User: The target is the tetrapyrrole biosynthesis uroporphyrinogen III synthase domain-containing protein from a Saprospirales bacterium.

Target sequence: MKKNKKNILITRTINKESPFWQLSNDGHKVIAQSFVDIIPKTIHKIPLANVYFYYSKNAAKYFLSAANVLQYDLSKSEHAAMGSGTAQMLESLGIKTNFVGVDKPKSIAQSLINKYADTSICFVRADQSTQSIQKFWKNEYSEVIAYSVNPRSIKIQEEIHTIIATSPMNLISALKCCNVKNIKRIICIGPTTYNAAANISDVDIIMADKANEESMLEAYIKTSKR

Starting minibinder: MASYRLQLFPDPEDGGSEDEGSDELPFEAADYDEVADFLRSSIKRYGVANYDFVLVGPDGVEYPIPTTDLDEDGKAAVAEVIAEVRRDE

Co-folded model of the target and the binder:
Amino acid sequence: MKKNKKNILITRTINKESPFWQLSNDGHKVIAQSFVDIIPKTIHKIPLANVYFYYSKNAAKYFLSAANVLQYDLSKSEHAAMGSGTAQMLESLGIKTNFVGVDKPKSIAQSLINKYADTSICFVRADQSTQSIQKFWKNEYSEVIAYSVNPRSIKIQEEIHTIIATSPMNLISALKCCNVKNIKRIICIGPTTYNAAANISDVDIIMADKANEESMLEAYIKTSKR
Amino acid sequence: MASYRLQLFPDPEDGGSEDEGSDELPFEAADYDEVADFLRSSIKRYGVANYDFVLVGPDGVEYPIPTTDLDEDGKAAVAEVIAEVRRDE
Repeated sequence: MKKNKKNILITRTINKESPFWQLSNDGHKVIAQSFVDIIPKTIHKIPLANVYFYYSKNAAKYFLSAANVLQYDLSKSEHAAMGSGTAQMLESLGIKTNFVGVDKPKSIAQSLINKYADTSICFVRADQSTQSIQKFWKNEYSEVIAYSVNPRSIKIQEEIHTIIATSPMNLISALKCCNVKNIKRIICIGPTTYNAAANISDVDIIMADKANEESMLEAYIKTSKR
Repeated sequence: MASYRLQLFPDPEDGGSEDEGSDELPFEAADYDEVADFLRSSIKRYGVANYDFVLVGPDGVEYPIPTTDLDEDGKAAVAEVIAEVRRDE
């Protein structure tokens, strides 16, 4: 039967101790790679703000690089991170964080508003950002687009039956790199990727119970059973 | 025997999605060597390129694990976190 091959495409590299590699022993073919390039954007001017909010590690990296080139003094402002990884990136680059987001975007936005509503804020983001925090901001704000996410132009020769999707842009690009006729399902790491998948594909779209390797693998095993 | 939690936050390569949710792995450890072992094994399994990690101590204090791509096994980052946890006790 032509369907006894189980070709899985994962839209990121995975660690060599990832449980997904164990599937290779069961006749699965696992392809794990990125389908996007991260391209810095030229920042010509940094808006004056009392607080800068960084959506991602890349936003922090490219914004701080630009601030250094422009000799812009960031020491008079507070710095707010979407999450702990972004906060760590900022601190490794010499910027103390005054706010670190936890939980979901709506909760983060409410906490950020509670702390900074009466101050000027600048949101630092990707071109392709969903703007999940700033859409809740009640007052005026500025923004800096520090980088863009560009799809790669590559072709996957294998027939792919399942995509494990780890971000919206990686999924969109991966779908352009594959023959979509053989795809039976898309398994999404979380709700943002799930919503993107549901908007662009009619195949079976499954969200993992949790945003981790085991939950994505469990979702695959459950939905691939005969 | 003390109760810890390891928080996992997806770190999407492209930075385009800000919220995919997170996960929390509770574990018990009798000493700091067992804490370190759990942290290192988790880092090797999930990968520093794909996740950020935060250790939560028994008292609820959060310790971000300062992983880097240059230390994929997380040895230095884990040692730093364990030293910080010990100082707080």

Expert: All structures and binding changes here come from a model's predictions, not from measurements.

User: The binder's loop residue Glu20 hydrogen-bonds to the backbone of target Gly190, Thr192 and Thr193, and to Thr193's side chain. Would Glu20→Gln tighten or loosen the predicted grip?

Expert: Loosen it sharply, leaving no reliable placement for the binder. Those threonines sit at the start of a helix, where exposed backbone NH groups probably favor a carboxylate over a neutral amide.

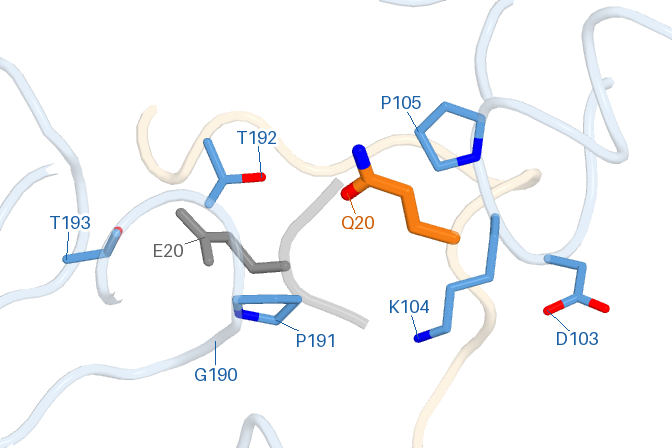
Glu20→Gln overlaid on the parent's pose near target Gly190, Thr192 and Thr193, with the old side chain gray, the new orange and target residues blue. Only one of the repeated predictions is pictured each time, with dashes for its possible hydrogen bonds; the discussion ignores those that don't recur across predictions.

User: Binder Asp52, on the third strand, salt-bridges target Lys57 and touches Gly85. Does Asp52→Ser do anything to predicted binding?

Expert: Yes, it weakens it greatly, and the docking becomes uncertain. Serine presumably cannot replace the charge pairing.

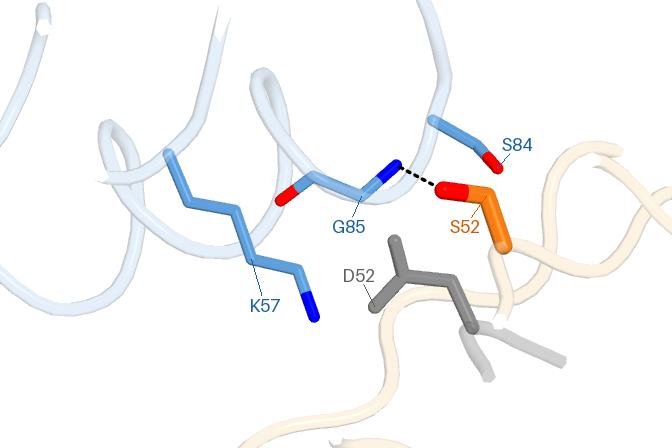
Asp52→Ser with target Lys57, Ser84 and Gly85.

User: Binder Ile65, in a loop, grazes target Gln88. After Ile65→Tyr, is binding predicted to be more or less avid?

Expert: Far less avid, with no dependable bound structure. So faint a contact hardly explains that; the ring may disturb the binder's own packing.

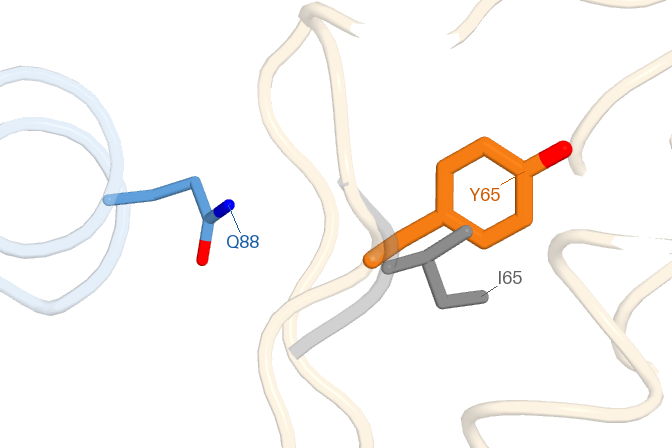
Ile65→Tyr beside target Gln88.

User: Binder Pro10, on the first strand, rests against target Ile189 and Ala211. Is the predicted effect of Pro10→Met on affinity positive, negative or null?

Expert: Strongly negative, and the model cannot settle on an arrangement. Methionine is also nonpolar, so proline's compact shape or rigidity probably matters.

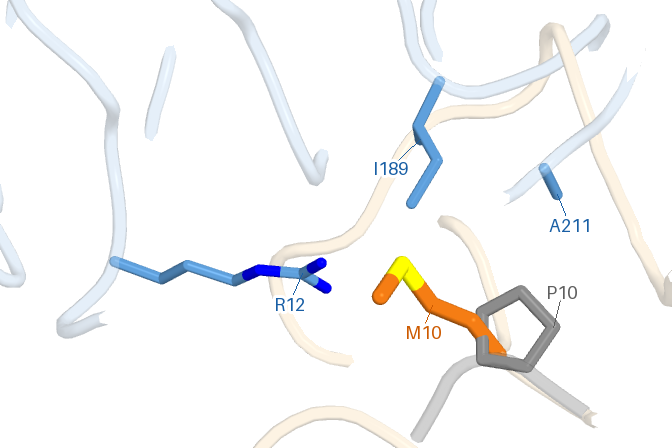
Pro10→Met overlaid on the parent's pose near target Arg12, Ile189 and Ala211.

User: Binder Asp69, in a loop, has no lasting contact with the target. Would Asp69→Glu tighten or loosen the modelled grip?

Expert: Tighten it, so this mutant becomes the parent. Glu69 also stays clear of the target, leaving the gain unexplained by contacts.

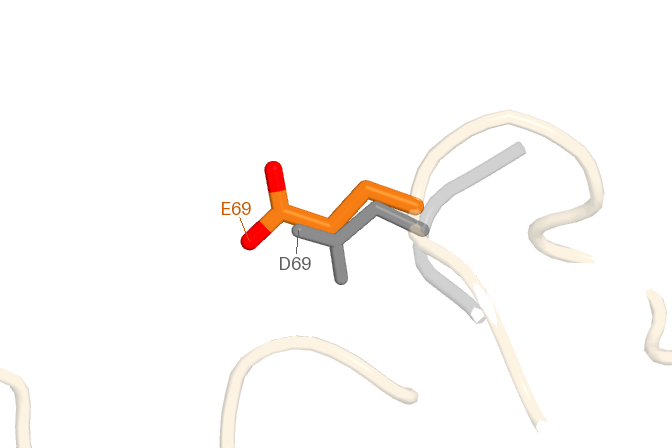
Asp69→Glu, with no target residue close enough to draw.

User: Binder Glu62, on the fourth strand, also lacks a consistent target contact. Does Glu62→Arg change predicted binding at all?

Expert: Yes, it weakens it severely, though arginine doesn't engage the target either. Contacts offer no reason; reversing the charge might reduce attraction to this lysine-rich target.

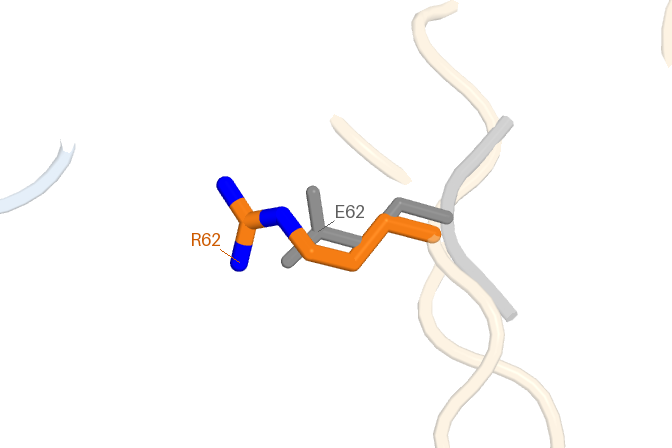
Glu62→Arg, with no target residue within drawing range.

User: In this parent, binder Ile65 makes no persistent target contact. After Ile65→Val, is the target expected to be bound more or less avidly?

Expert: Much less avidly, it seems. Valine only brushes target Gln88. Since both larger and smaller replacements lose, isoleucine may fit the binder's own structure particularly well.

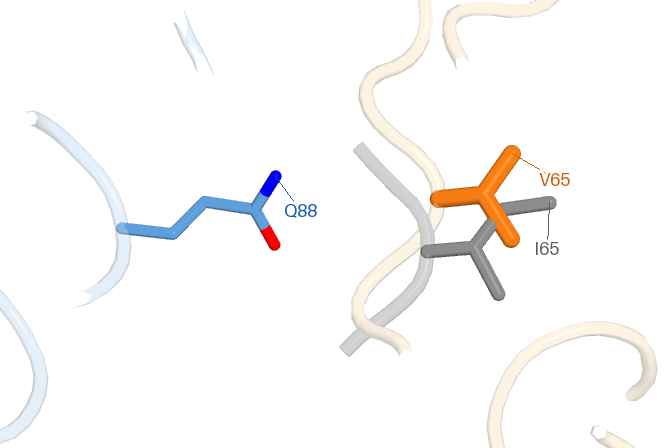
Ile65→Val beside target Gln88.

User: Binder Asp23, on the second strand, lies against target Lys210 and Asn212, hydrogen-bonding to the latter. Is the computed effect of Asp23→Ser positive, negative or null?

Expert: Positive, and the parent now carries Ser23 alongside Glu69. Serine keeps the same contacts, so they don't explain the gain, but a small polar group apparently suffices here.

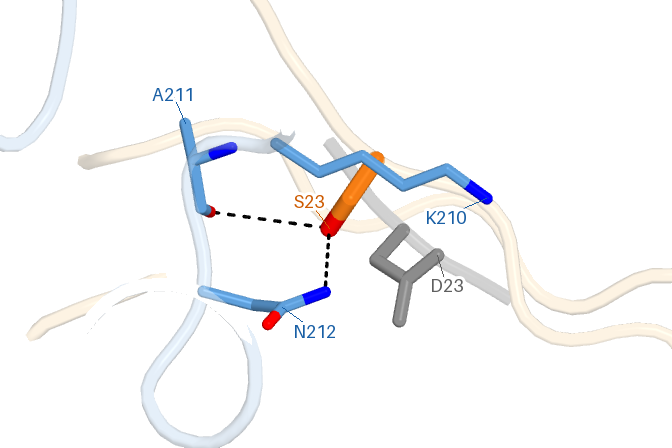
Asp23→Ser with target Lys210, Ala211 and Asn212.

User: Binder Glu20 still bonds to target Gly190, Thr192 and Thr193 and leans on Ile189. Would Glu20→Lys tighten or loosen the predicted hold?

Expert: Loosen it drastically. Lysine leaves that site for target Met82, while binder Asp19 forms new hydrogen bonds to the threonines. That substitution by a neighboring acid suggests the site prefers negative charge.

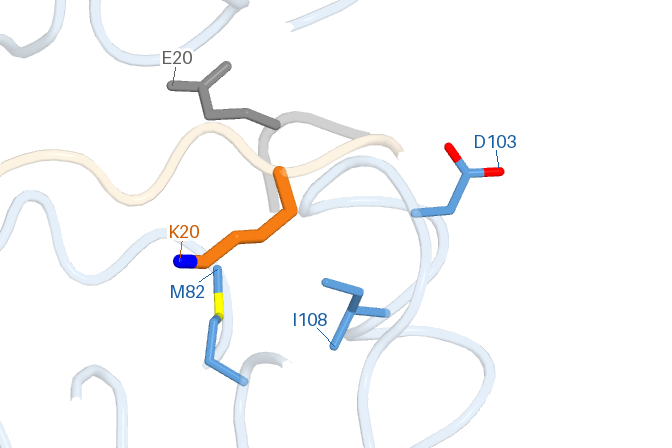
Glu20→Lys near target Met82, Asp103 and Ile108, with the parent overlaid on the mutant's pose.

User: Binder Pro10 still sits against target Ile189 and Ala211. Does Pro10→Thr do anything to modelled binding?

Expert: Yes, it weakens it. Threonine only skims those residues and target Arg12, and binder Asp19 loses its backbone hydrogen bond to target Thr192. As with methionine, losing the ring may spoil the fit and loosen the following loop.

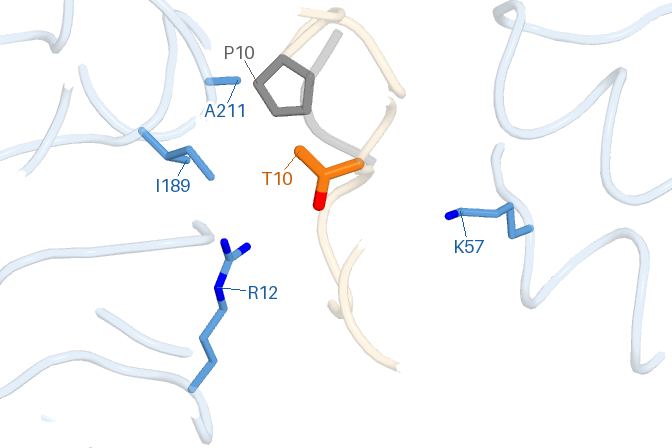
Pro10→Thr with target Arg12, Lys57, Ile189 and Ala211.

User: Binder Ser23 touches target Lys210 and hydrogen-bonds to Asn212. After Ser23→Arg, is predicted binding more or less avid?

Expert: Far less avid, and no trustworthy complex emerges. Arginine is probably too bulky for a spot that accepts aspartate and serine, and Lys210 may repel it.

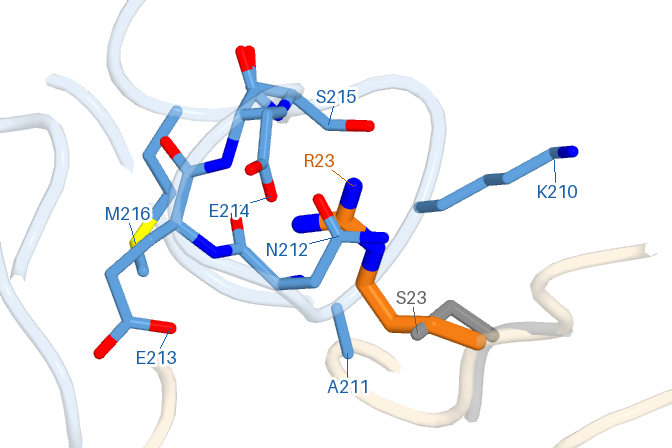
Ser23→Arg overlaid on the parent's pose near target Lys210, Ala211 and Asn212.

User: Binder Lys44, in the first helix, touches target Glu17 and hydrogen-bonds through its backbone to Asn15. Is the predicted effect of Lys44→Glu positive, negative or null?

Expert: About null, so the parent stays. The Glu17 contact goes, but the backbone bond survives, which may be why the charge reversal is tolerated.

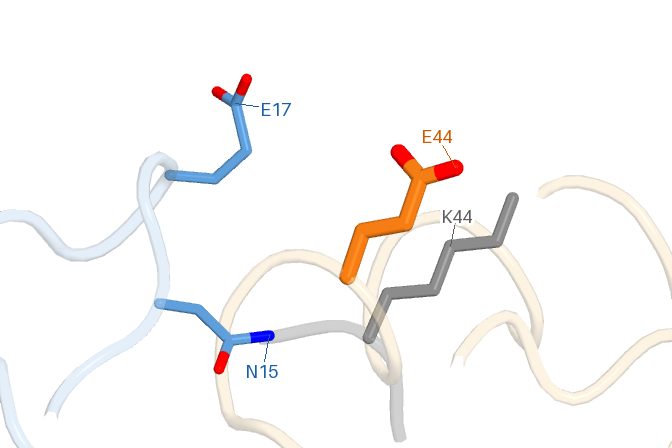
Lys44→Glu with target Asn15 and Glu17.

User: Back at binder Glu20, bonded to the target's helix start around Thr192, would Glu20→His tighten or loosen the computed grip?

Expert: Loosen it greatly. Histidine ends up against target Met82 and Gly83, without glutamate's hydrogen bonds. A mostly neutral ring seems a poor substitute for the carboxylate.

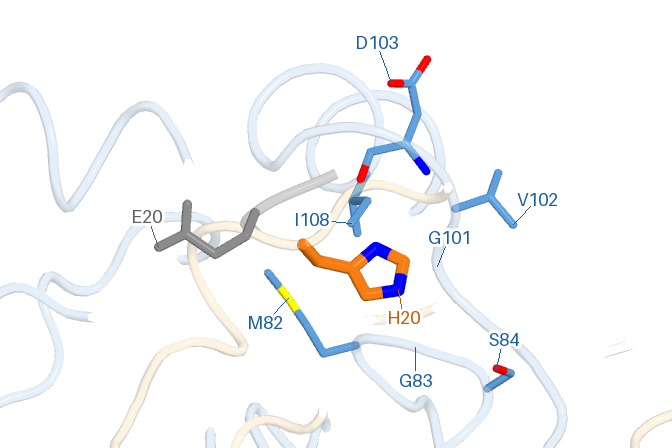
Glu20→His near target Met82 and Gly83, with the parent overlaid on the mutant's pose.

User: Binder Glu20 has those same bonds in the parent carrying Glu69 and Ser23. Does Glu20→Gln affect predicted binding in this background?

Expert: Yes, it weakens it, though less steeply than before. Glutamine still touches target Ile189 but loses the hydrogen bonds, and binder Glu18's new bonds to the backbone of target Gln131 and Ser132 don't compensate. With the shape nearly unchanged, charge is the likely difference.

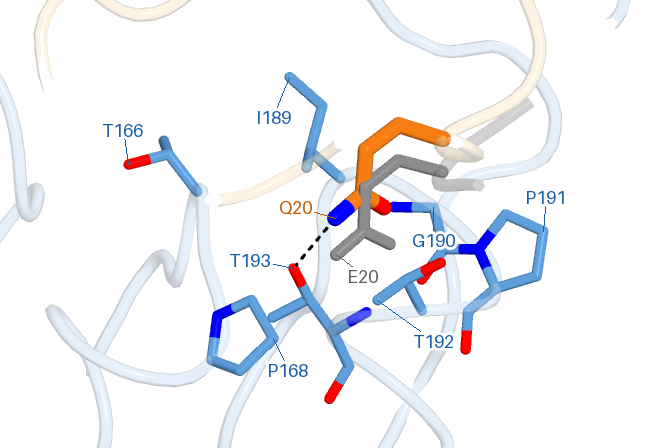
Glu20→Gln with target Ile189, Gly190, Thr192 and Thr193.

User: Binder Phe9, on the first strand, lies against target Val102 and Asp103. After Phe9→His, is binding expected to be more or less avid?

Expert: More avid, it seems, and this mutant becomes the parent. Histidine keeps no regular target contact, and contacts elsewhere disappear, including binder Asp52's hydrogen bond to target Gly85. These losses don't account for the improvement.

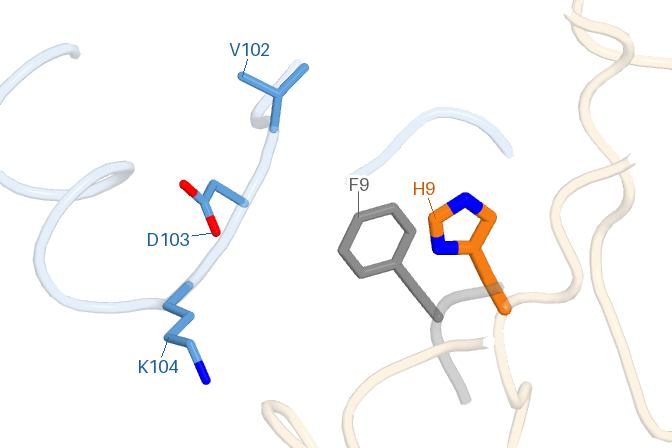
Phe9→His with target Val102, Asp103 and Lys104.

User: Binder Lys44 still touches target Glu17 and bonds through its backbone to Asn15. Is the modelled effect of Lys44→Arg positive, negative or null?

Expert: Essentially null, so Lys44 stays. Arginine keeps both contacts and adds a salt bridge to Glu17. Taken with the glutamate mutant, this suggests charge matters little here.

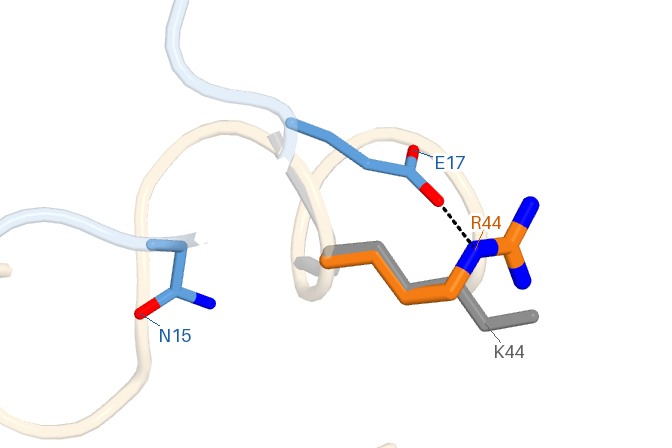
Lys44→Arg with target Asn15 and Glu17.

User: Which design comes out best?

Expert: The one combining Asp69→Glu, Asp23→Ser and Phe9→His. It is predicted to bind far better than the starting design, with a confidently modelled interface.

Final sequence: MASYRLQLHPDPEDGGSEDEGSSELPFEAADYDEVADFLRSSIKRYGVANYDFVLVGPDGVEYPIPTTELDEDGKAAVAEVIAEVRRDE

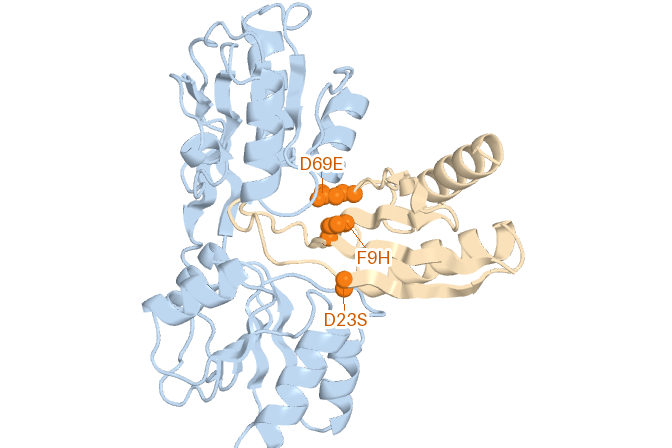
The final complex, with the target pale blue, the binder pale orange and side chains that differ from the start as orange spheres.

User: What does this target want from a binder?

Expert: The predictions favor glutamate at binder position 20 for the helix start at target Thr192 and Thr193, aspartate at 52 for target Lys57, and proline at 10 against target Ile189 and Ala211. Position 23 does best with a small, neutral hydrogen-bonding side chain for target Asn212, while 44 tolerates either charge.

Untested contacts also line the modelled interface: binder Asp11, Glu13, Asp14, Glu18 and Asp19 meet polar and basic target groups, while binder Arg45, Tyr46 and Tyr51 engage the target's Glu213–Glu214 stretch.

The predictions also prefer His9, Glu62, Ile65 and Glu69 in the binder, for reasons the contacts don't reveal. They argue against removing the charge at 20 or 52, replacing Pro10, putting arginine at 23 or 62, and assuming that a residue with little target contact is free to change.